Biochemist: The target is the RNA-binding protein Hfq from an unclassified Armatimonadota bacterium.

Target sequence: MSKSQMNLQDAFLNCVRKDNVGVVLYMLNGNQLRGMVKGFDNFTLVLETAGKLQLVYKHAVASILPVKHLGNIFTRPAGNNAKEDES

Starting minibinder sequence: SGIIAIELNENGEILVKAEKGGNFKEELREYVEEMKEDPKFKDDPISQVIVELIEEILEEVEDSSQEAKKVKPKNAAEYYERLLKVLKKQ

Predicted structure:
Amino acid sequence: MSKSQMNLQDAFLNCVRKDNVGVVLYMLNGNQLRGMVKGFDNFTLVLETAGKLQLVYKHAVASILPVKHLGNIFTRPAGNNAKEDES
Amino acid sequence: SGIIAIELNENGEILVKAEKGGNFKEELREYVEEMKEDPKFKDDPISQVIVELIEEILEEVEDSSQEAKKVKPKNAAEYYERLLKVLKKQ
């Protein structure tokens, strides 16, 4: 536990990028940006919308929401209300 | 207010979108300085291309209180291609 932690935001961003799931960015200044995540690093998030790249400074983002559920990657689907964690 | 986004297309057209009342040129300088001062910056190939792009924008944009600004820095299309290349390697 004392080593590097998994960055949940990066895991989420990789998921939406690889699966081509669009996102909505809620900016700290109250604006919203929408698009497909094309890539990111520690400081920058790149979205694609309508044939343009939008270069977004991560520190200006308040939250990121997918346009559809990513259940298989982060959580079990709510519809499977089974406690079958045997291992 | 602040910068909302920098938009870049395949023709090298750039739009710096900011909210009214801001000094977007000074805000761009602050973004560049903040990134360059962080020791993690050397590991961020996307941000490195973007910093170079921002520095070109800063040389082309006059110091004014204008809102959104369309700019086309020299070799802007090369930055688009470089960015796509780095994005594909991720």
């Amino acid at each position: 536990m004392s080593k590097s932690q998994m960055n949940l935001q990066d895991a989420f961003l990789n998921c939406v990028r690889k699966d081509n799931v669009g996102v909505v960015l809620y900016m700290l200044n109250g604006n919203q940006l929408r698009g497909m995540v094309k890539g990111f690093d520690n400081f920058t998030l790149v979205l694609e919308t309508a044939g343009k790249l939008q270069l977004v400074y991560k520190h200006a983002v308040a939250s990121i929401l997918p346009v559809k559920h990513l259940g298989n990657i982060f959580t079990r689907p709510a519809g499977n209300n089974a406690k079958e964690d045997e291992s | 207010s602040g910068i909302i986004a920098i938009e870049l297309n395949e023709n090298g057209e750039i739009l710096v979108k900011a909210e009214k009342g801001g000094n977007f040129k000074e805000e761009l300088r602050e973004y560049v300085e903040e990134m360059k001062e962080d020791p993690k910056f050397k590991d961020d190939p996307i941000s490195q291309v973007i910093v170079e792009l921002i520095e070109e924008i800063l040389e082309e944009v006059e110091d004014s209180s204008q809102e959104a600004k369309k700019v086309k820095p020299k070799n802007a299309a090369e930055y688009y291609e470089r960015l796509l290349k780095v994005l594909k390697k991720q």

Structural biologist: Every structure and outcome here is a computational prediction, and none comes from a binding experiment.

Biochemist: What does the first candidate, M35I, do?

Structural biologist: Predicted binding is unchanged. Met35, in the binder's first helix, rests against Phe43 in a target loop, and isoleucine keeps that hydrophobic contact. The binder's Ile4 also reaches the target's Met27 and Asn29, with no evident benefit. The starting design remains the incumbent.

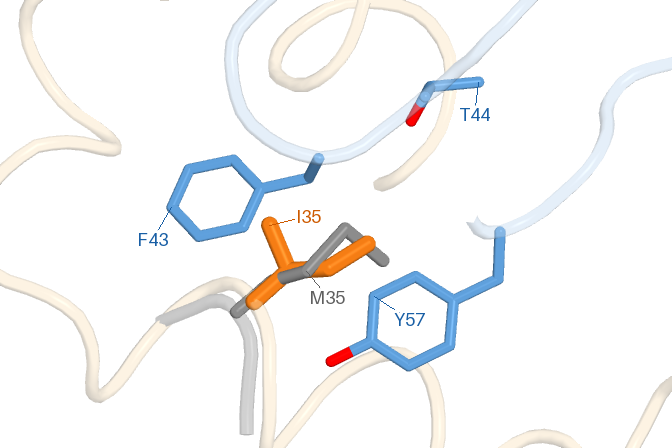
M35I beside the target's Phe43, Thr44 and Tyr57, with the old side chain in gray, the new one in orange and target residues in blue. Here and below, any dashes link polar atoms that lie close in one sampled model; a bond that most other predictions lack is treated as absent in the text.

Biochemist: How about L8Y, in the binder's first strand?

Structural biologist: It is predicted to be harmless, but no improvement, so the incumbent stays. Leu8 pairs with the target's Leu53 through a backbone hydrogen bond, as neighboring strands do in a sheet. Tyrosine preserves that bond and adds contact with the target's Leu55, while the binder's Met35 meets the target's Tyr57. There seems to be room for a ring here.

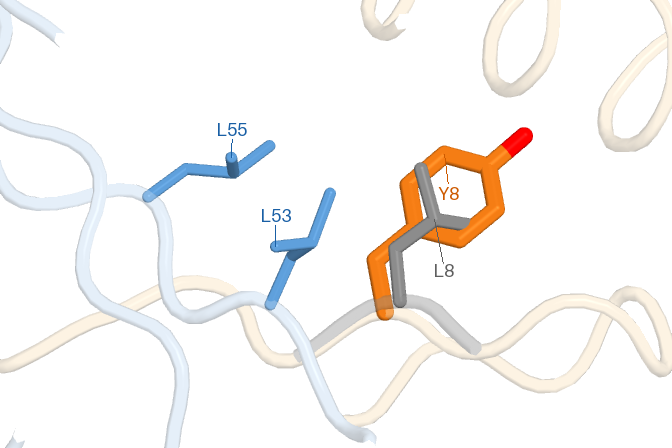
L8Y with the target's Leu53 and Leu55.

Biochemist: And L53F, at the binder's own Leu53?

Structural biologist: That candidate is expected to be a weaker binder and is set aside. This leucine, in the second helix, only grazes the target's Leu55. Phenylalanine makes fuller contact with it, and the binder's Ala5 meets the target's Val56. Those gains don't explain the decline, though the ring may crowd the binder's own core.

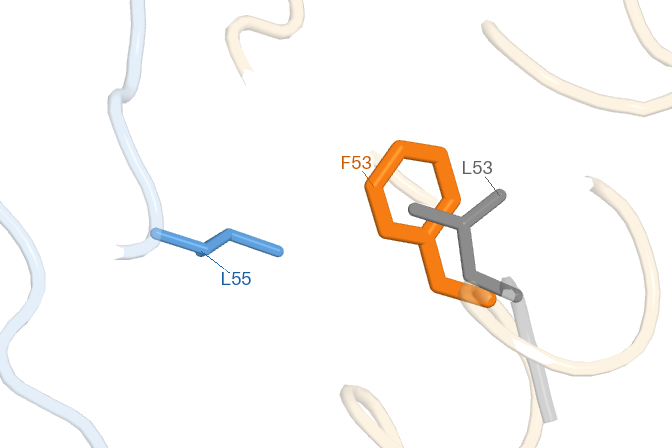
L53F with the target's Leu55.

Biochemist: What happens with E7N?

Structural biologist: Predicted affinity falls, so Glu7 stays. From the binder's first strand, it forms a salt bridge with the target's Lys52 and a hydrogen bond with the target's Gln54. Asparagine still touches both and keeps the hydrogen bond, but a neutral amide cannot make a salt bridge. Losing that charge pair is the likely cost.

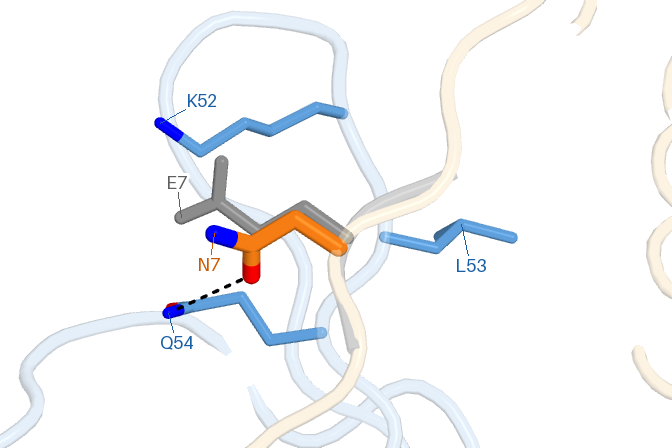
E7N with the target's Lys52, Leu53 and Gln54.

Biochemist: What about Y80A, in the binder's third helix?

Structural biologist: It is expected to hurt badly and is dropped. Tyr80 lies against the target's Leu53, whereas the alanine variant cannot be placed on the target with any confidence. I infer that the large ring covers that leucine, and perhaps supports the binder's fold, in a way a methyl group cannot.

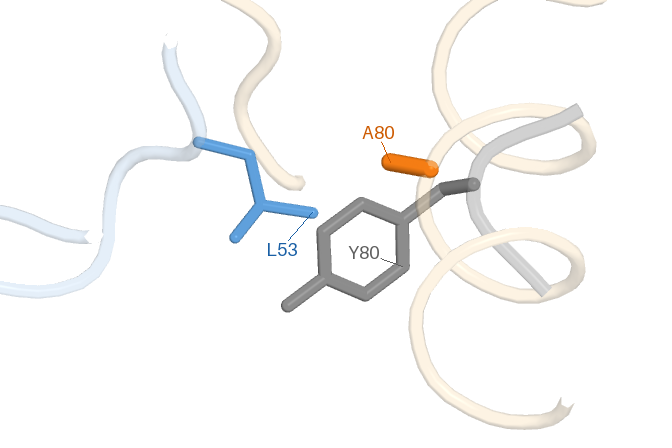
Y80A with the target's Leu53.

Biochemist: How does I6W fare?

Structural biologist: Predicted binding stays about level, and the incumbent stands. Ile6, in the binder's first strand, makes a backbone hydrogen bond with the target's Leu55 and also nestles against it. Tryptophan does both. A much larger hydrophobic side chain apparently fits, but finds no new partner.

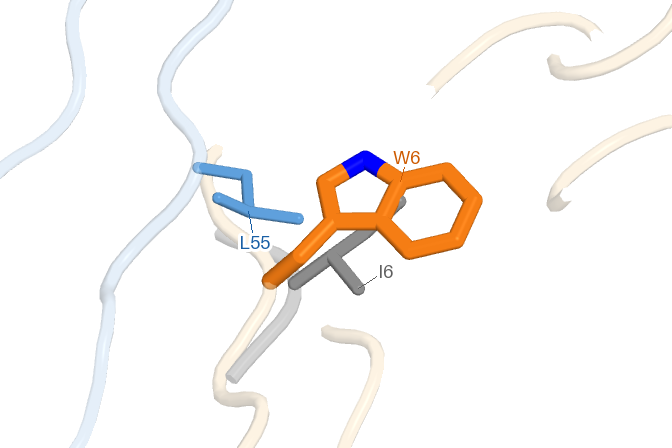
I6W with the target's Leu55.

Biochemist: What does L8K do?

Structural biologist: Predicted binding is sharply reduced, so Leu8 is retained. Lysine loses the backbone bond to the target's Leu53 and has no stable contact in its place. The strand pairing appears to slip: the binder's Ile4 replaces Ile6 as the backbone partner of the target's Leu55, and the binder's Leu83 leaves the target's Leu53. Since leucine and tyrosine both work here, the charge is probably the trouble. Even a residue that binds through its backbone needs a side chain suited to its surroundings.

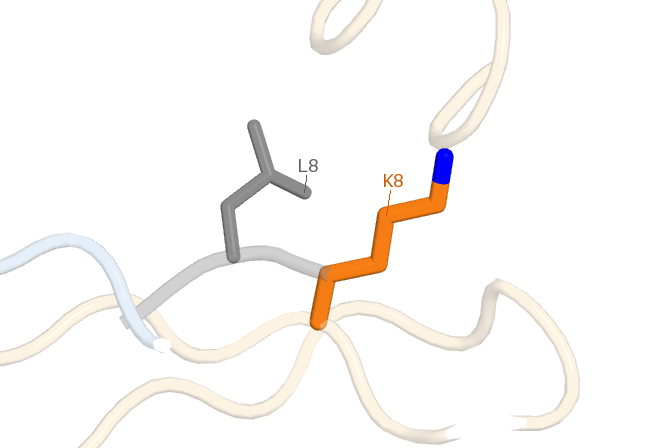
L8K, with the old binder overlaid on the new pose and no target residue near enough to be drawn.

Biochemist: And L83Q?

Structural biologist: This is expected to be a much weaker binder, and the incumbent holds. Leu83, in the binder's third helix, sits against the target's Leu53 and Leu55. With glutamine, no reliable bound arrangement emerges. Those leucine side chains offer an amide no hydrogen bonds, so burying it there is probably costly.

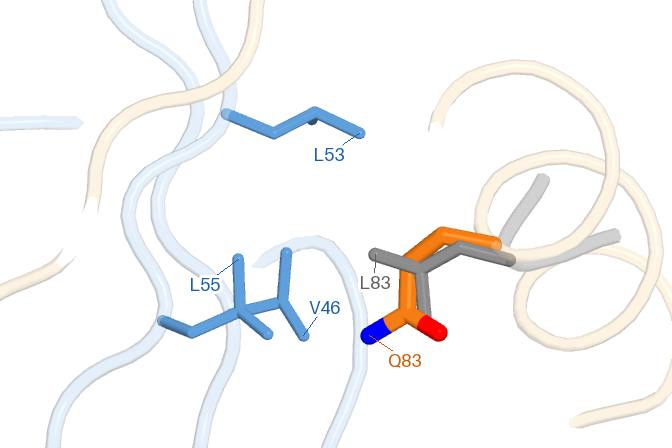
L83Q with the target's Val46, Leu53 and Leu55.

Biochemist: What about L83E at the same position?

Structural biologist: It is predicted to be very harmful too, and is discarded. Where leucine touched the target's Leu53 and Leu55, glutamate leaves the whole pose uncertain. A carboxylate is hard to strip of water. With both a neutral and a charged polar replacement faring so poorly, the position seems to need a nonpolar side chain.

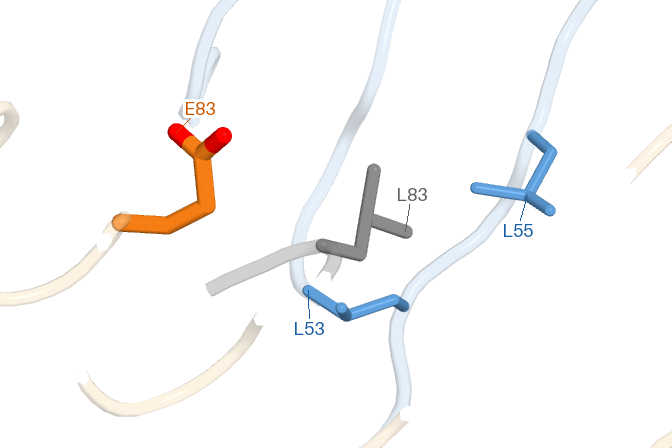
L83E overlaid on the earlier design's pose, with the target's Leu53 and Leu55.

Biochemist: How does L8I compare with the incumbent?

Structural biologist: Predicted affinity rises, and this candidate becomes the incumbent. Residue 8 keeps its backbone bond to the target's Leu53, and the differences lie elsewhere. The binder's Ile4 gains a backbone bond with the target's Tyr57, extending the strand pairing. The binder's Ala5 meets the target's Val56, and its Tyr31 hydrogen-bonds to the target's Thr44. Meanwhile, the binder's Asp44 and Ser47 give up some contacts with the target loop at Asp41 and Asn42. Isoleucine is hydrophobic and branched at its beta carbon, which favors strands, so it may steady the pairing.

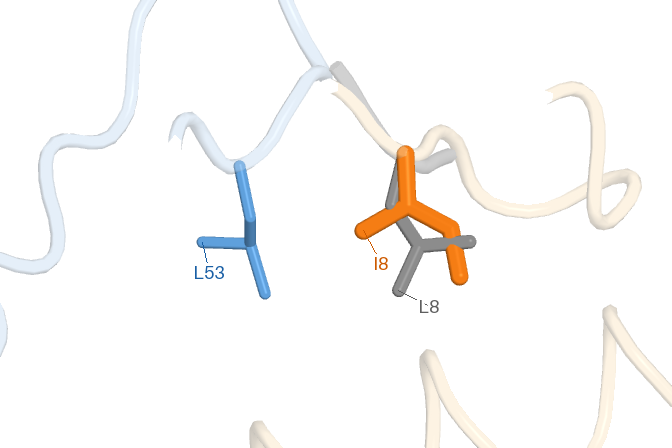
L8I with the target's Leu53.

Biochemist: With Ile8 in place, what does L53Q do?

Structural biologist: Predicted binding is greatly reduced, so the binder keeps Leu53. Glutamine, like leucine, only brushes the target's Leu55. Yet the contacts that L8I brought to the target's Tyr57, Val56 and Thr44 disappear. Taken with the phenylalanine result, this suggests that the position helps shape the binder's core and is sensitive to both bulk and polarity.

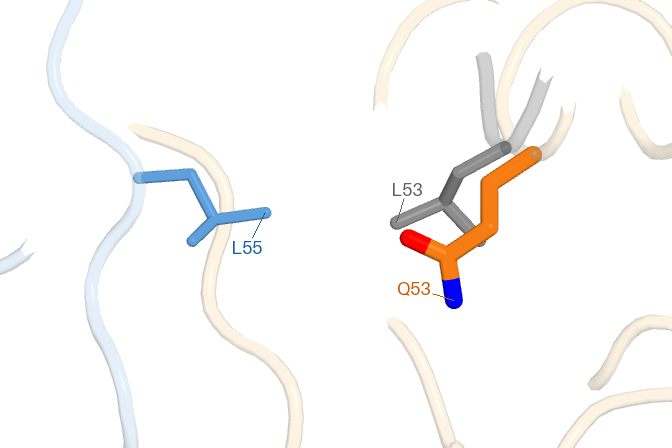
L53Q near the target's Leu55, with the old binder overlaid on the new pose.

Biochemist: What about I4D, near the start of the first strand?

Structural biologist: It is predicted to be harmless, though no better, and is not carried forward. The binder's Ile4 made a backbone bond with the target's Tyr57. Aspartate instead hydrogen-bonds to the target's Asn29 and Asn31, whose amides are natural partners for a carboxylate. The binder's Ala5 loses the target's Val56, while its Met35 gains the target's Tyr57. In this candidate, gains and losses seem to cancel.

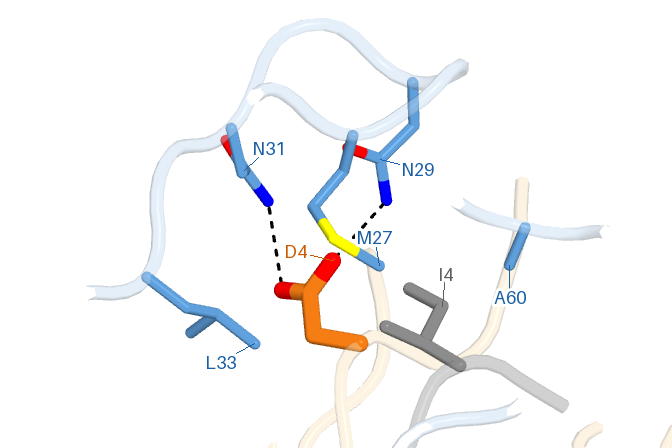
I4D with the target's Met27, Asn29, Asn31, Leu33 and Ala60.

Biochemist: And K17L, in the binder's second strand?

Structural biologist: Predicted affinity hardly moves, leaving the incumbent in place. Lys17 only skims the target's Gln54, and leucine makes no lasting contact with the target. The position is probably too peripheral for this swap to matter.

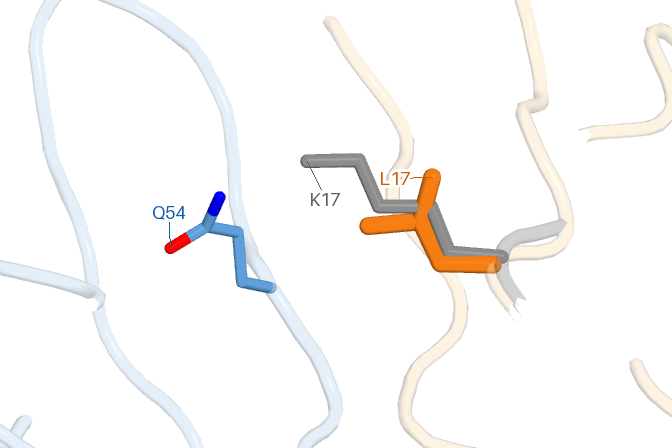
K17L with the target's Gln54.

Biochemist: What does M35I do in a binder that carries L8I?

Structural biologist: Here it is expected to help, and the double mutant becomes the incumbent. Isoleucine again takes over methionine's contact with the target's Phe43. The binder's neighboring Glu34 now lies against the target's Tyr57, while its Ile50 loses touch with the target's Leu55. These small shifts don't clearly explain the gain. The same mutation was neutral in the starting design, so the less flexible side chain may pay off only in the pose that comes with Ile8.

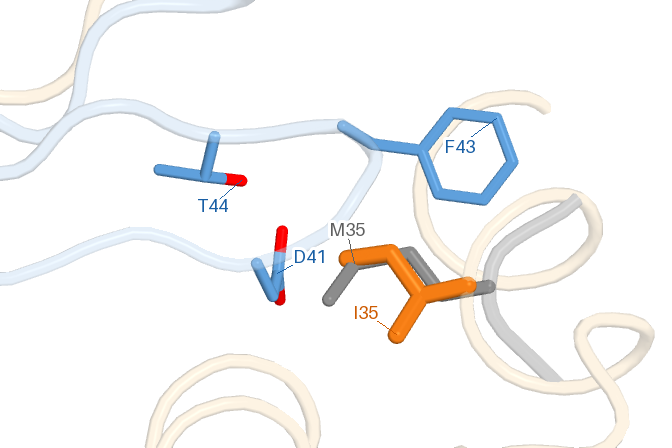
M35I with the target's Asp41, Phe43 and Thr44.

Biochemist: How about S47N, in the binder's second helix?

Structural biologist: The candidate is expected to be a weaker binder, so Ser47 stays. Serine hydrogen-bonds to the target's Asp41. Asparagine keeps a hydrogen bond and presses more closely against that residue, but the binder's Ile4 loses the target's Ala60 and its Glu34 stops resting on the target's Tyr57. The larger side chain may nudge the binder out of position.

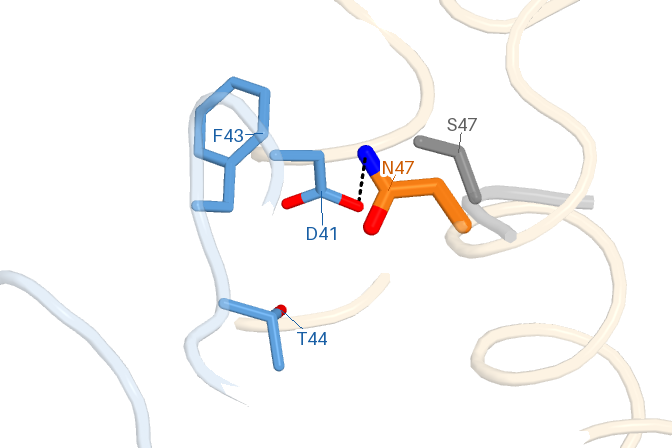
S47N with the target's Asp41, Phe43 and Thr44.

Biochemist: And I4D, on top of L8I+M35I?

Structural biologist: Predicted affinity falls steeply, and the incumbent is kept. Aspartate again hydrogen-bonds to the target's Asn29 and Asn31 at the expense of the backbone bond to Tyr57. This time it also forfeits contact with the target's Ala60, and the binder's Asp38 loses a hydrogen bond to the target's Asn42. This incumbent may depend more on Ile4, although the contacts only partly explain why a previously tolerated mutation now costs so much.

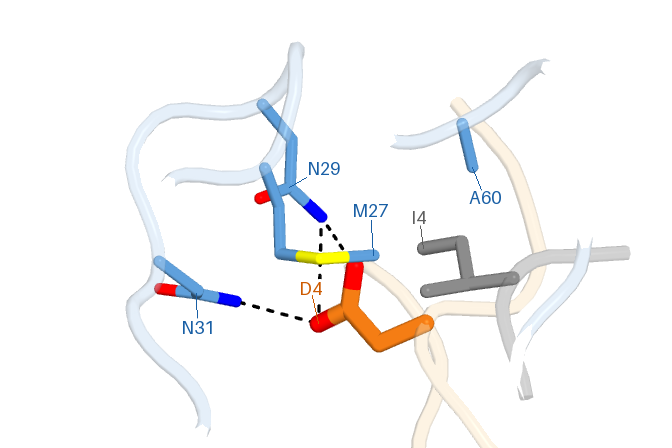
I4D with the target's Met27, Asn29, Asn31 and Ala60.

Biochemist: Which design is best overall?

Structural biologist: It is L8I+M35I, which is expected to be a much stronger binder than the starting design and has a confidently predicted interface.

Final sequence: SGIIAIEINENGEILVKAEKGGNFKEELREYVEEIKEDPKFKDDPISQVIVELIEEILEEVEDSSQEAKKVKPKNAAEYYERLLKVLKKQ

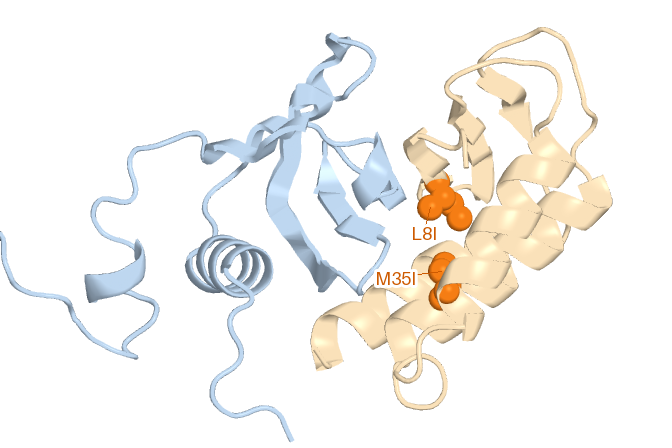
The whole final complex, with the target in pale blue, the binder in pale orange and the side chains that differ from the start as orange spheres.

Biochemist: So what does this target want from a binder?

Structural biologist: The predictions favor a strand that pairs with the target's own, with binder residues 4, 6 and 8 making backbone bonds to the target's Tyr57, Leu55 and Leu53. Isoleucine suits all of them, and aromatic replacements at 6 or 8 are tolerated without gain. Between these, the binder's Glu7 supplies a negative charge for the target's Lys52.

They also favor hydrophobic cover for the target's Leu53 and Leu55, with a large side chain at binder position 80 and a nonpolar one at 83. The binder's Leu84 and Leu87 extend that surface, though neither was varied. At the target loop, the preference is for isoleucine at binder position 35 against Phe43, given Ile8, and a small serine at 47 facing Asp41. Behind the interface, the binder's Leu53 is best left alone.

The changes to avoid are lysine at binder position 8, polar residues at 53 or 83, phenylalanine at 53, alanine at 80, asparagine at 7 or 47, and aspartate at 4 once both Ile8 and Ile35 are present. Extra contact alone does not ensure better predicted binding, and a mutation that is neutral in one design can help or hurt in the next.